# A nanobody against a Chloroflexota N-acetyltransferase

The target was an N-acetyltransferase from Chloroflexota, or possibly one domain of it: MGLLLHQQLETDRTLVTPLASEIAQGMIDRDGTLLEKESRLRFPQPFQVPPMMDDFLPAVIQRLQYQPEQVGWWDWLFFDKATRNVLGSIGVGGPPDEAGGVGMAYSVYSHYENQGYTKEAALAVTDWILARSRCE

The starting nanobody was: QVQLVESGGGLVQPGGSLRLSCAASGFTLSNYDSYWVRQAPGKGPEWLSHMNSYDGSTKYTDSVKGRFTISRDNAKNTLYLQMNSLKPDDTAVYYCVAMNDGGYGFLYWGQGTQVTVSS

Modelled complex:
Amino acid sequence: MGLLLHQQLETDRTLVTPLASEIAQGMIDRDGTLLEKESRLRFPQPFQVPPMMDDFLPAVIQRLQYQPEQVGWWDWLFFDKATRNVLGSIGVGGPPDEAGGVGMAYSVYSHYENQGYTKEAALAVTDWILARSRCE
Amino acid sequence: QVQLVESGGGLVQPGGSLRLSCAASGFTLSNYDSYWVRQAPGKGPEWLSHMNSYDGSTKYTDSVKGRFTISRDNAKNTLYLQMNSLKPDDTAVYYCVAMNDGGYGFLYWGQGTQVTVSS
């Protein structure tokens, strides 16, 4: 079983993937060595969870445990295609609410700010959201 | 509270014009890259237009280039899409999107504004 079995979105410089429960658990455990071994992604050294993501990790695990079909409607990671360095995260606020609305938040490790990575990845997730928000 | 609210859609005949508005509240729109996106019935999203936050430069997809114009009024904190020479294929729900390249951001998408081009 691979840790990145979910659909990946591709941009010019990045791949964007839904956060798998195993990766989220590894982040909670602060086990960067195991995370890199199992995911083949590169995290900052010393290990840091992507900004703003840490508080949401337990909820992601719980949501996907109970409703695995909601993959893509919660957290995503984005990473550089060539280096596989994790750049940041995108948090979706769940499937469309009763009014049809969807929330999204994004963050990037400070080293990668203002290089267009966040815009690139967030646009891809927005495209994914819009394509599916009209499917009931 | 951070919001983007689209308006100005409606029913228009082929060849007609509409101007869509996207009012931003809770943040300064000019600090963000801005986009217009549309989704026609049964089709995936189509990203139409982009305005760069830094220099104001604009880009358009081929299907709307020359017919649509993205603009911004900083005093009103509002993004616009001027749509001319409308065709039935332009029928869609239109959304505005704002993003920055900082450490983090937050956006909420609502229902958009419906444009219907029909005789």

The site lay along a target strand running from Val102 to Val108 and a helical stretch from Thr118 to Arg134, with loops carrying Met52 and Glu113 nearby. All structures and outcomes here came from computer prediction rather than measurement, so real binding may differ. Each step mutated the nanobody, whose residues are numbered sequentially rather than by an antibody scheme.

## The CDR3 loop

The first step made G105E and Y108F in CDR3. The starting design had no reliable placement on the target, so neither old residue had known contacts. The variant was predicted to be the weaker binder and was dropped. It could not be placed reliably either, leaving no contacts to explain the result.

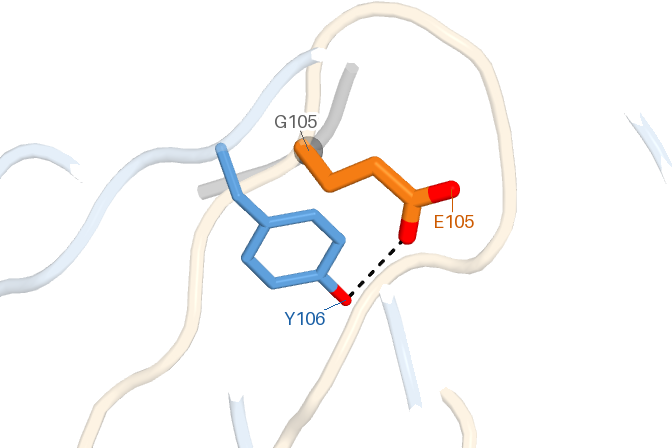
G105E near target Tyr106, with the old side chain in gray, the new one in orange and target residues in blue. In every panel, a dashed line is a polar contact in that particular model; the text follows the consensus of the predictions, so the two can differ.

The next step paired N100T with Y104D, again at positions with no known contacts. Predicted binding strength grew, and this became the best design so far. The nanobody now had a defined pose: Thr100 packed against target Tyr106 and made a backbone hydrogen bond to it, while Asp104 rested against target Met52 and Ser107. Threonine's branched side chain may have steadied the loop, but neither mutation could be credited alone.

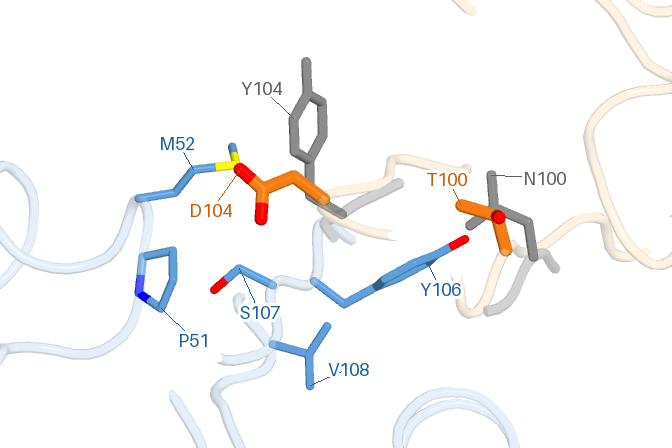
Y104D and N100T with target Pro51, Met52, Tyr106, Ser107 and Val108.

G102R and G103Y then replaced neighboring glycines. Gly102 had grazed target Glu113 and Asn114, and Gly103 had brushed target Tyr106, Val108 and Glu113. The modelled bond with the target was far weaker than in the best design so far. The variant had no dependable pose and was discarded. Adding both large side chains at once may have crowded the turn or restricted its backbone.

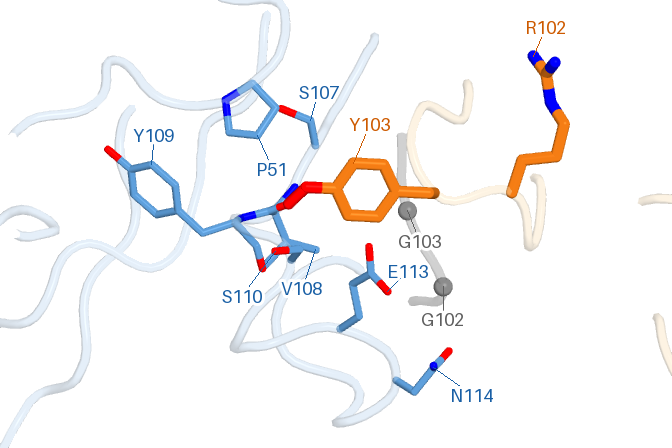
G103Y and G102R near target Ser107, Val108, Glu113 and Asn114.

## Asp101 and its neighbors

Next came D101E with D104N. Asp101 had hydrogen-bonded to target Thr118 and to the backbone of target Asn114, Gln115, Gly116 and Thr118, and had packed on Gly116. Asp104 had touched target Met52 and Ser107. Judged against the best design so far, the variant's predicted hold was looser, and it was set aside. Its placement became uncertain. Glutamate keeps the charge but reaches farther, which may have spoiled the hydrogen-bond geometry, though the lost charge at 104 could also have mattered.

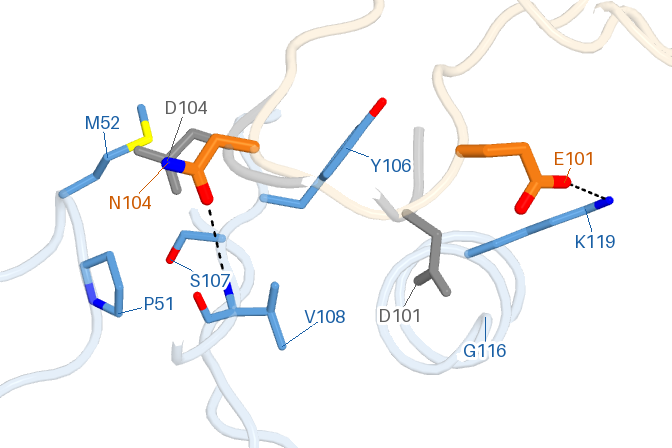
D101E and D104N near target Met52, Ser107, Gly116 and Lys119.

Another step combined D101K, at the same hydrogen-bonding aspartate, with G105A. Gly105 had paired backbone to backbone with target Tyr106. This variant was predicted to be much the weaker binder and was rejected. No clear pose remained. Lysine would put a positive charge among backbone groups suited to a carboxylate, and a methyl at 105 might hinder strand pairing. Either could have contributed.

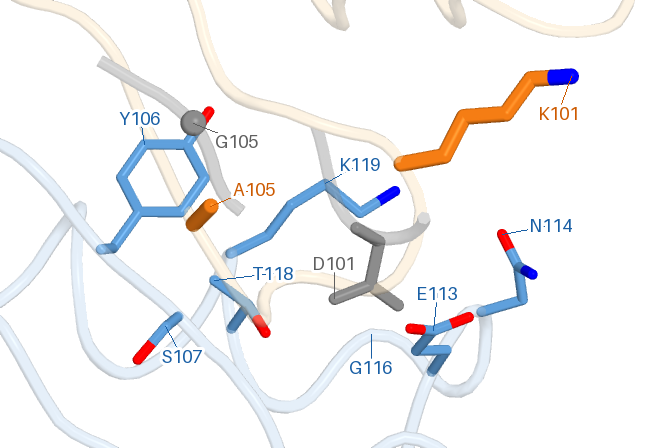
D101K and G105A, laid onto the earlier design's pose, with target Tyr106, Asn114, Gly116, Thr118 and Lys119.

G102A added a methyl to the glycine that grazed target Glu113 and Asn114. Predicted binding strength stayed about the same, and Gly102 was retained. Alanine made the same faint contacts, suggesting that a small side chain fitted but had little to gain.

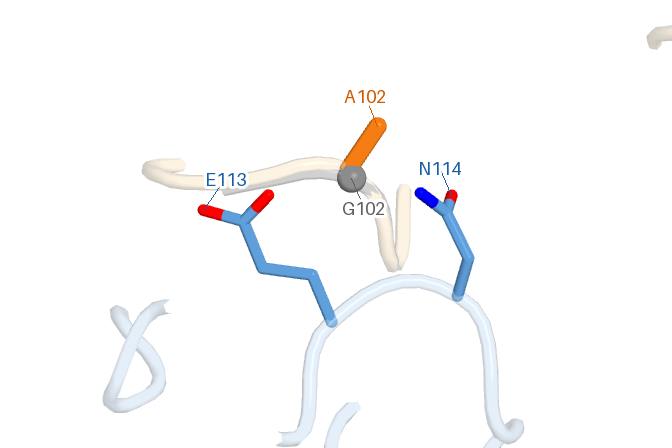
G102A with target Glu113 and Asn114.

G102I put a larger, branched side chain at that same lightly touching position. The computed bond with the target was weaker than in the best design so far, so the glycine stayed. The model could no longer settle on a pose. Together with the alanine and arginine variants, this suggested that position 102 tolerated little bulk.

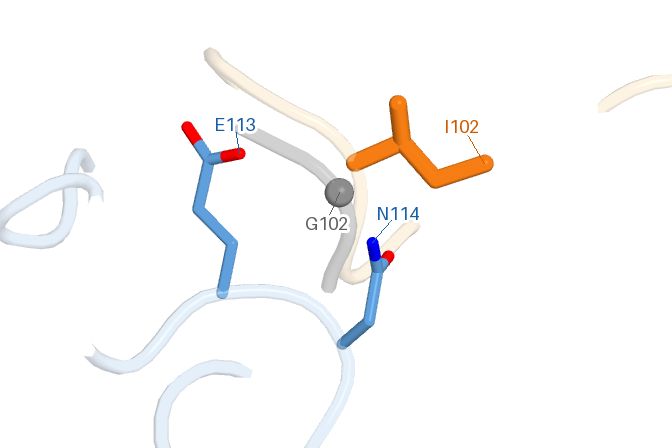
G102I near target Glu113 and Asn114.

## Around the base and middle of CDR3

Y108I replaced a tyrosine that had hydrogen-bonded to target Asp97 and lain across target Gly101, Val102 and Gly103. Against the best design so far, the expected hold was far looser, and the mutation was dropped. The variant had no trustworthy placement. Glycines leave a flat patch of backbone exposed, which a ring probably covered better than isoleucine could. The hydroxyl was gone too, although the earlier Y108F variant, with its second mutation, could not show how much that mattered.

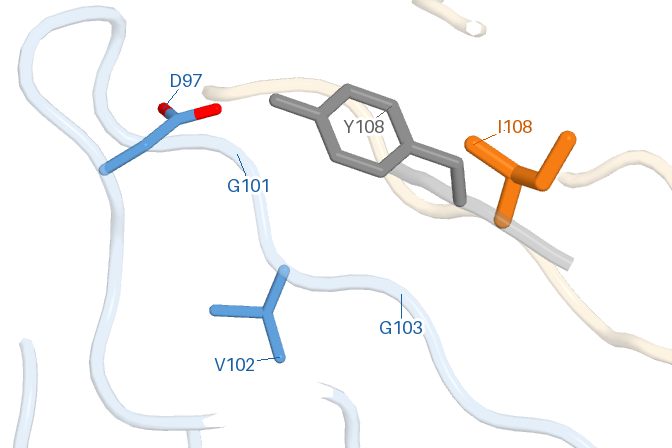
Y108I near target Asp97, Gly101, Val102 and Gly103.

D101Q changed only the aspartate that bonded to the target's Asn114 to Thr118 segment. The variant was predicted to be the weaker binder and was not kept. Its pose was unresolved. This time the loss belonged to position 101 alone. Glutamate, lysine and glutamine are all longer than aspartate, so a need for a short hydrogen-bond acceptor would fit all three variants.

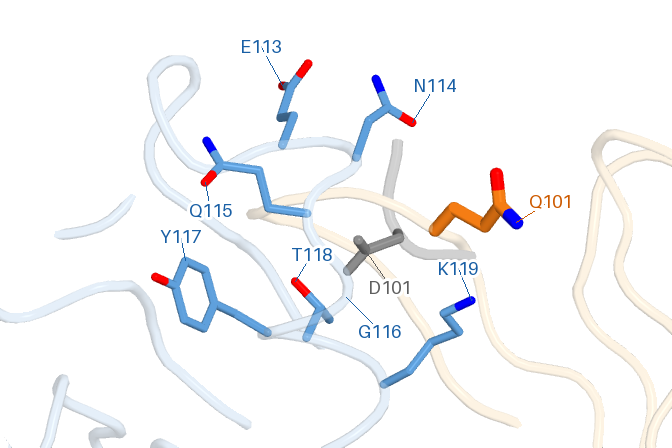
D101Q, laid onto the earlier design's pose, with target residues Glu113 through Lys119.

The following step joined Y35H in CDR1 with D104N. Tyr35 had packed on target Leu123, and Asp104 on target Met52 and Ser107. Modelled binding strength shrank, and both mutations were discarded. Again the nanobody could not be placed with confidence. The smaller, more polar histidine may have covered the leucine poorly, but D104N had now appeared in two weaker variants without being tested alone.

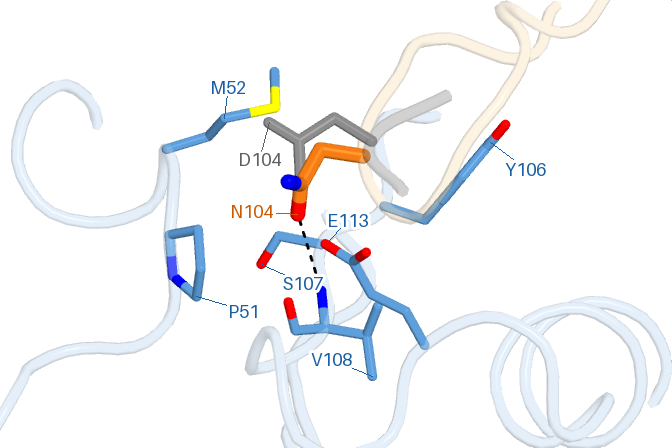
D104N near target Pro51, Met52, Tyr106 and Ser107.

## Along the target strand

L107A trimmed a leucine whose backbone had hydrogen-bonded to target Met104. The predicted bond with the target was stronger than in the best design so far, and Ala107 was carried forward. It kept the backbone bond and now packed on Met104.

Elsewhere, Tyr35 gained a hydrogen bond to target Lys119, and Gly103 a backbone bond to target Thr118. Thr100 traded packing on target Tyr106 for another hydrogen bond to it, and Gln111 lost its bond to the backbone of target Ala99. The smaller side chain may have let the loop sit more snugly along the strand.

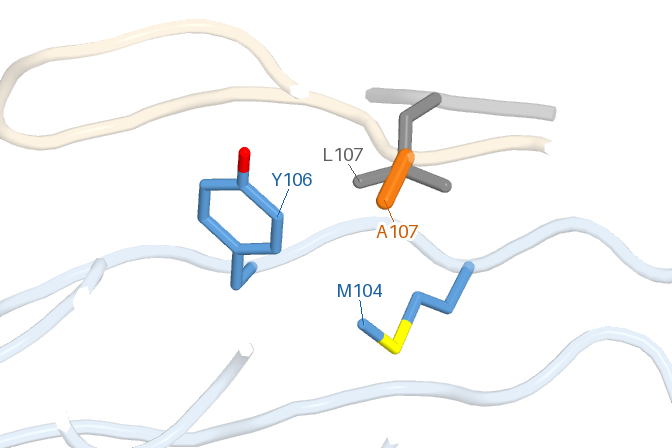
L107A with target Met104 and Tyr106.

G103R then replaced the glycine whose backbone bonded to target Thr118. Judged against the best design so far, the computed hold was firmer, and the mutation was kept. Arg103 paired backbone to backbone with target Val108, made a backbone hydrogen bond to Ser107, and packed on Val108 and Glu113.

Asp101 picked up hydrogen bonds to target Thr118 and the backbone of Lys119, and packed on that lysine. The new side-chain bonds of Tyr35 and Thr100 disappeared, as did the packing of Asp104 on target Ser107. Arginine probably helped by extending the strand pairing and covering more surface, perhaps aided by the glutamate's opposite charge. Bulk alone at 103 therefore seemed an unlikely explanation for the earlier G102R and G103Y result.

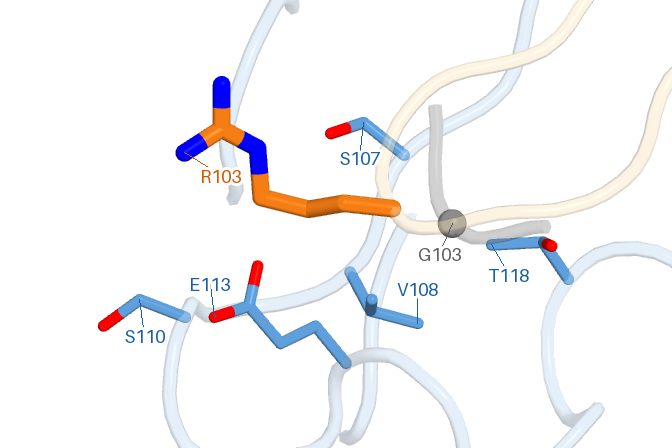
G103R with target Ser107, Val108, Ser110, Glu113 and Thr118.

Y32F and D104Y came next. Tyr32 in CDR1 had made no lasting target contact, while Asp104 had packed on target Met52 and hydrogen-bonded to Ser107. The variant was predicted to be the stronger binder and became the best design so far. Phe32 also stayed clear of the target. Tyr104, the starting residue restored, packed on both Met52 and Ser107, although Arg103 lost its bond to that serine. A ring against methionine was a plausible source of the gain, but an indirect effect of Phe32 could not be excluded.

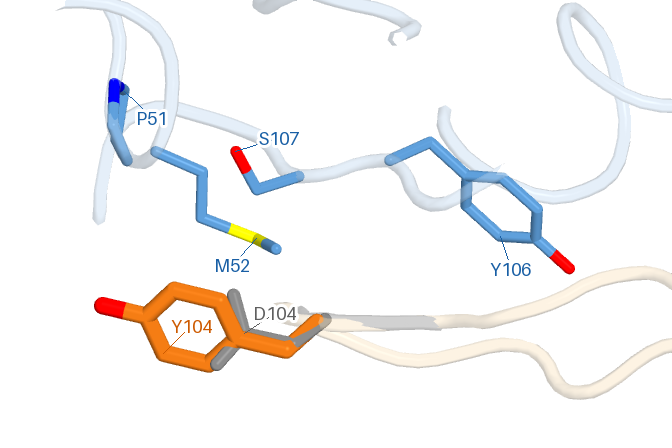
D104Y with target Pro51, Met52, Tyr106 and Ser107.

R103S was then paired with F106M. Arg103 had bonded to the backbone of target Val108 and packed on Val108, Ser110 and Glu113. Phe106 had packed on target Ala105 and made a backbone hydrogen bond to Tyr106. Expected binding strength fell, and the pair was dropped.

Both backbone bonds survived, but Ser103 packed only on Glu113, and Met106 no longer packed on Ala105. Asp101 lost its hydrogen bonds to target Thr118 and Lys119, and Met99 its packing on Lys119, while Tyr104 gained contact with target Pro51. Thinner packing probably contributed, though the two mutations could not be separated.

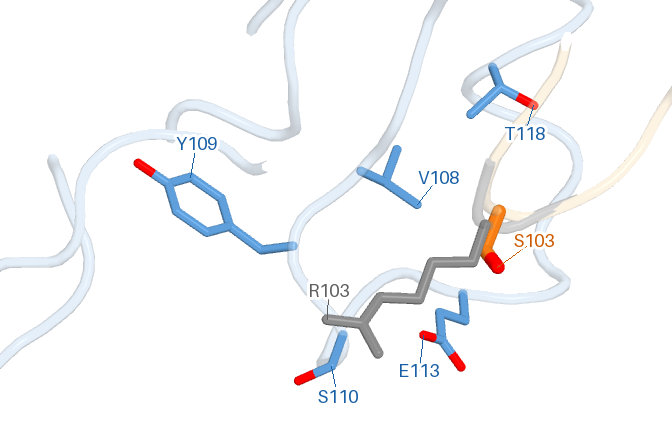
R103S with target Val108, Tyr109, Ser110, Glu113 and Thr118.

F106L changed only the phenylalanine that lay on target Ala105 and bonded to Tyr106. The modelled bond with the target was about as strong as in the best design so far, so Phe106 remained. Leucine preserved both contacts. Arg103 gained a hydrogen bond to the backbone of target Val108, while Gln39 and Trp109 lost packing on target Arg134 and Thr126, respectively. An aromatic ring was apparently not essential here.

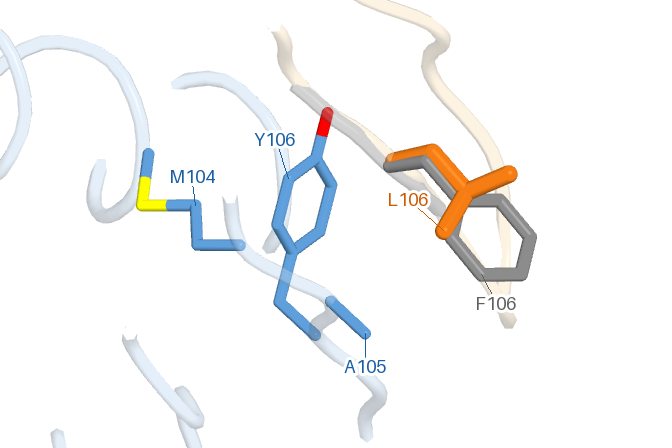
F106L with target Met104, Ala105 and Tyr106.

## The whole interface

The best design overall differed from the start by Y32F, N100T, G103R and L107A. It had a confidently modelled interface and was predicted to bind far better than the starting nanobody.

Its sequence was: QVQLVESGGGLVQPGGSLRLSCAASGFTLSNFDSYWVRQAPGKGPEWLSHMNSYDGSTKYTDSVKGRFTISRDNAKNTLYLQMNSLKPDDTAVYYCVAMTDGRYGFAYWGQGTQVTVSS

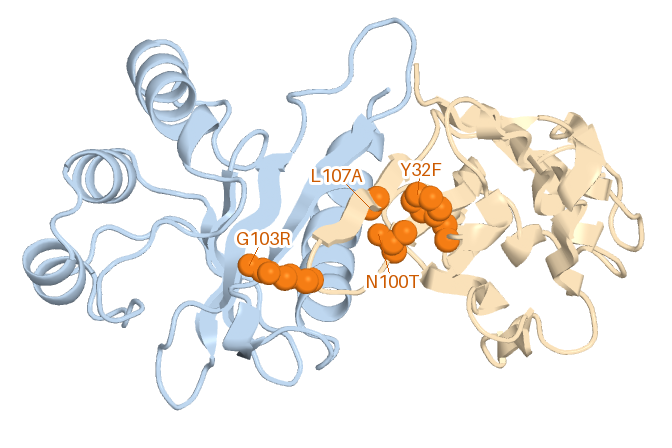
The final complex, with the target in pale blue, the nanobody in pale orange and side chains that differ from the start as orange spheres.

The predictions favored a CDR3 that ran along the target strand, with binder Arg103, Gly105, Ala107 and Trp109 pairing backbone to backbone with target Val108, Tyr106, Met104 and Val102. Against the helix, binder Tyr35, Val37, Pro45, Trp47, Tyr95 and Met99 covered the surface around target Leu123 and Leu130, and Asp33 formed a salt bridge with target Lys119. Most of those helix contacts were never varied.

Within CDR3, the predictions favored a short aspartate at 101, glycine or alanine at 102, arginine at 103, phenylalanine or leucine at 106, a small alanine at 107 and tyrosine at 108. Thr100 and Tyr104 were supported only in combination with other mutations, and Gly105 only by paired variants that replaced it. The changes to avoid, on these predictions, were longer side chains at 101, bulk at 102, and giving up the tyrosine that covered the target's glycine-rich patch.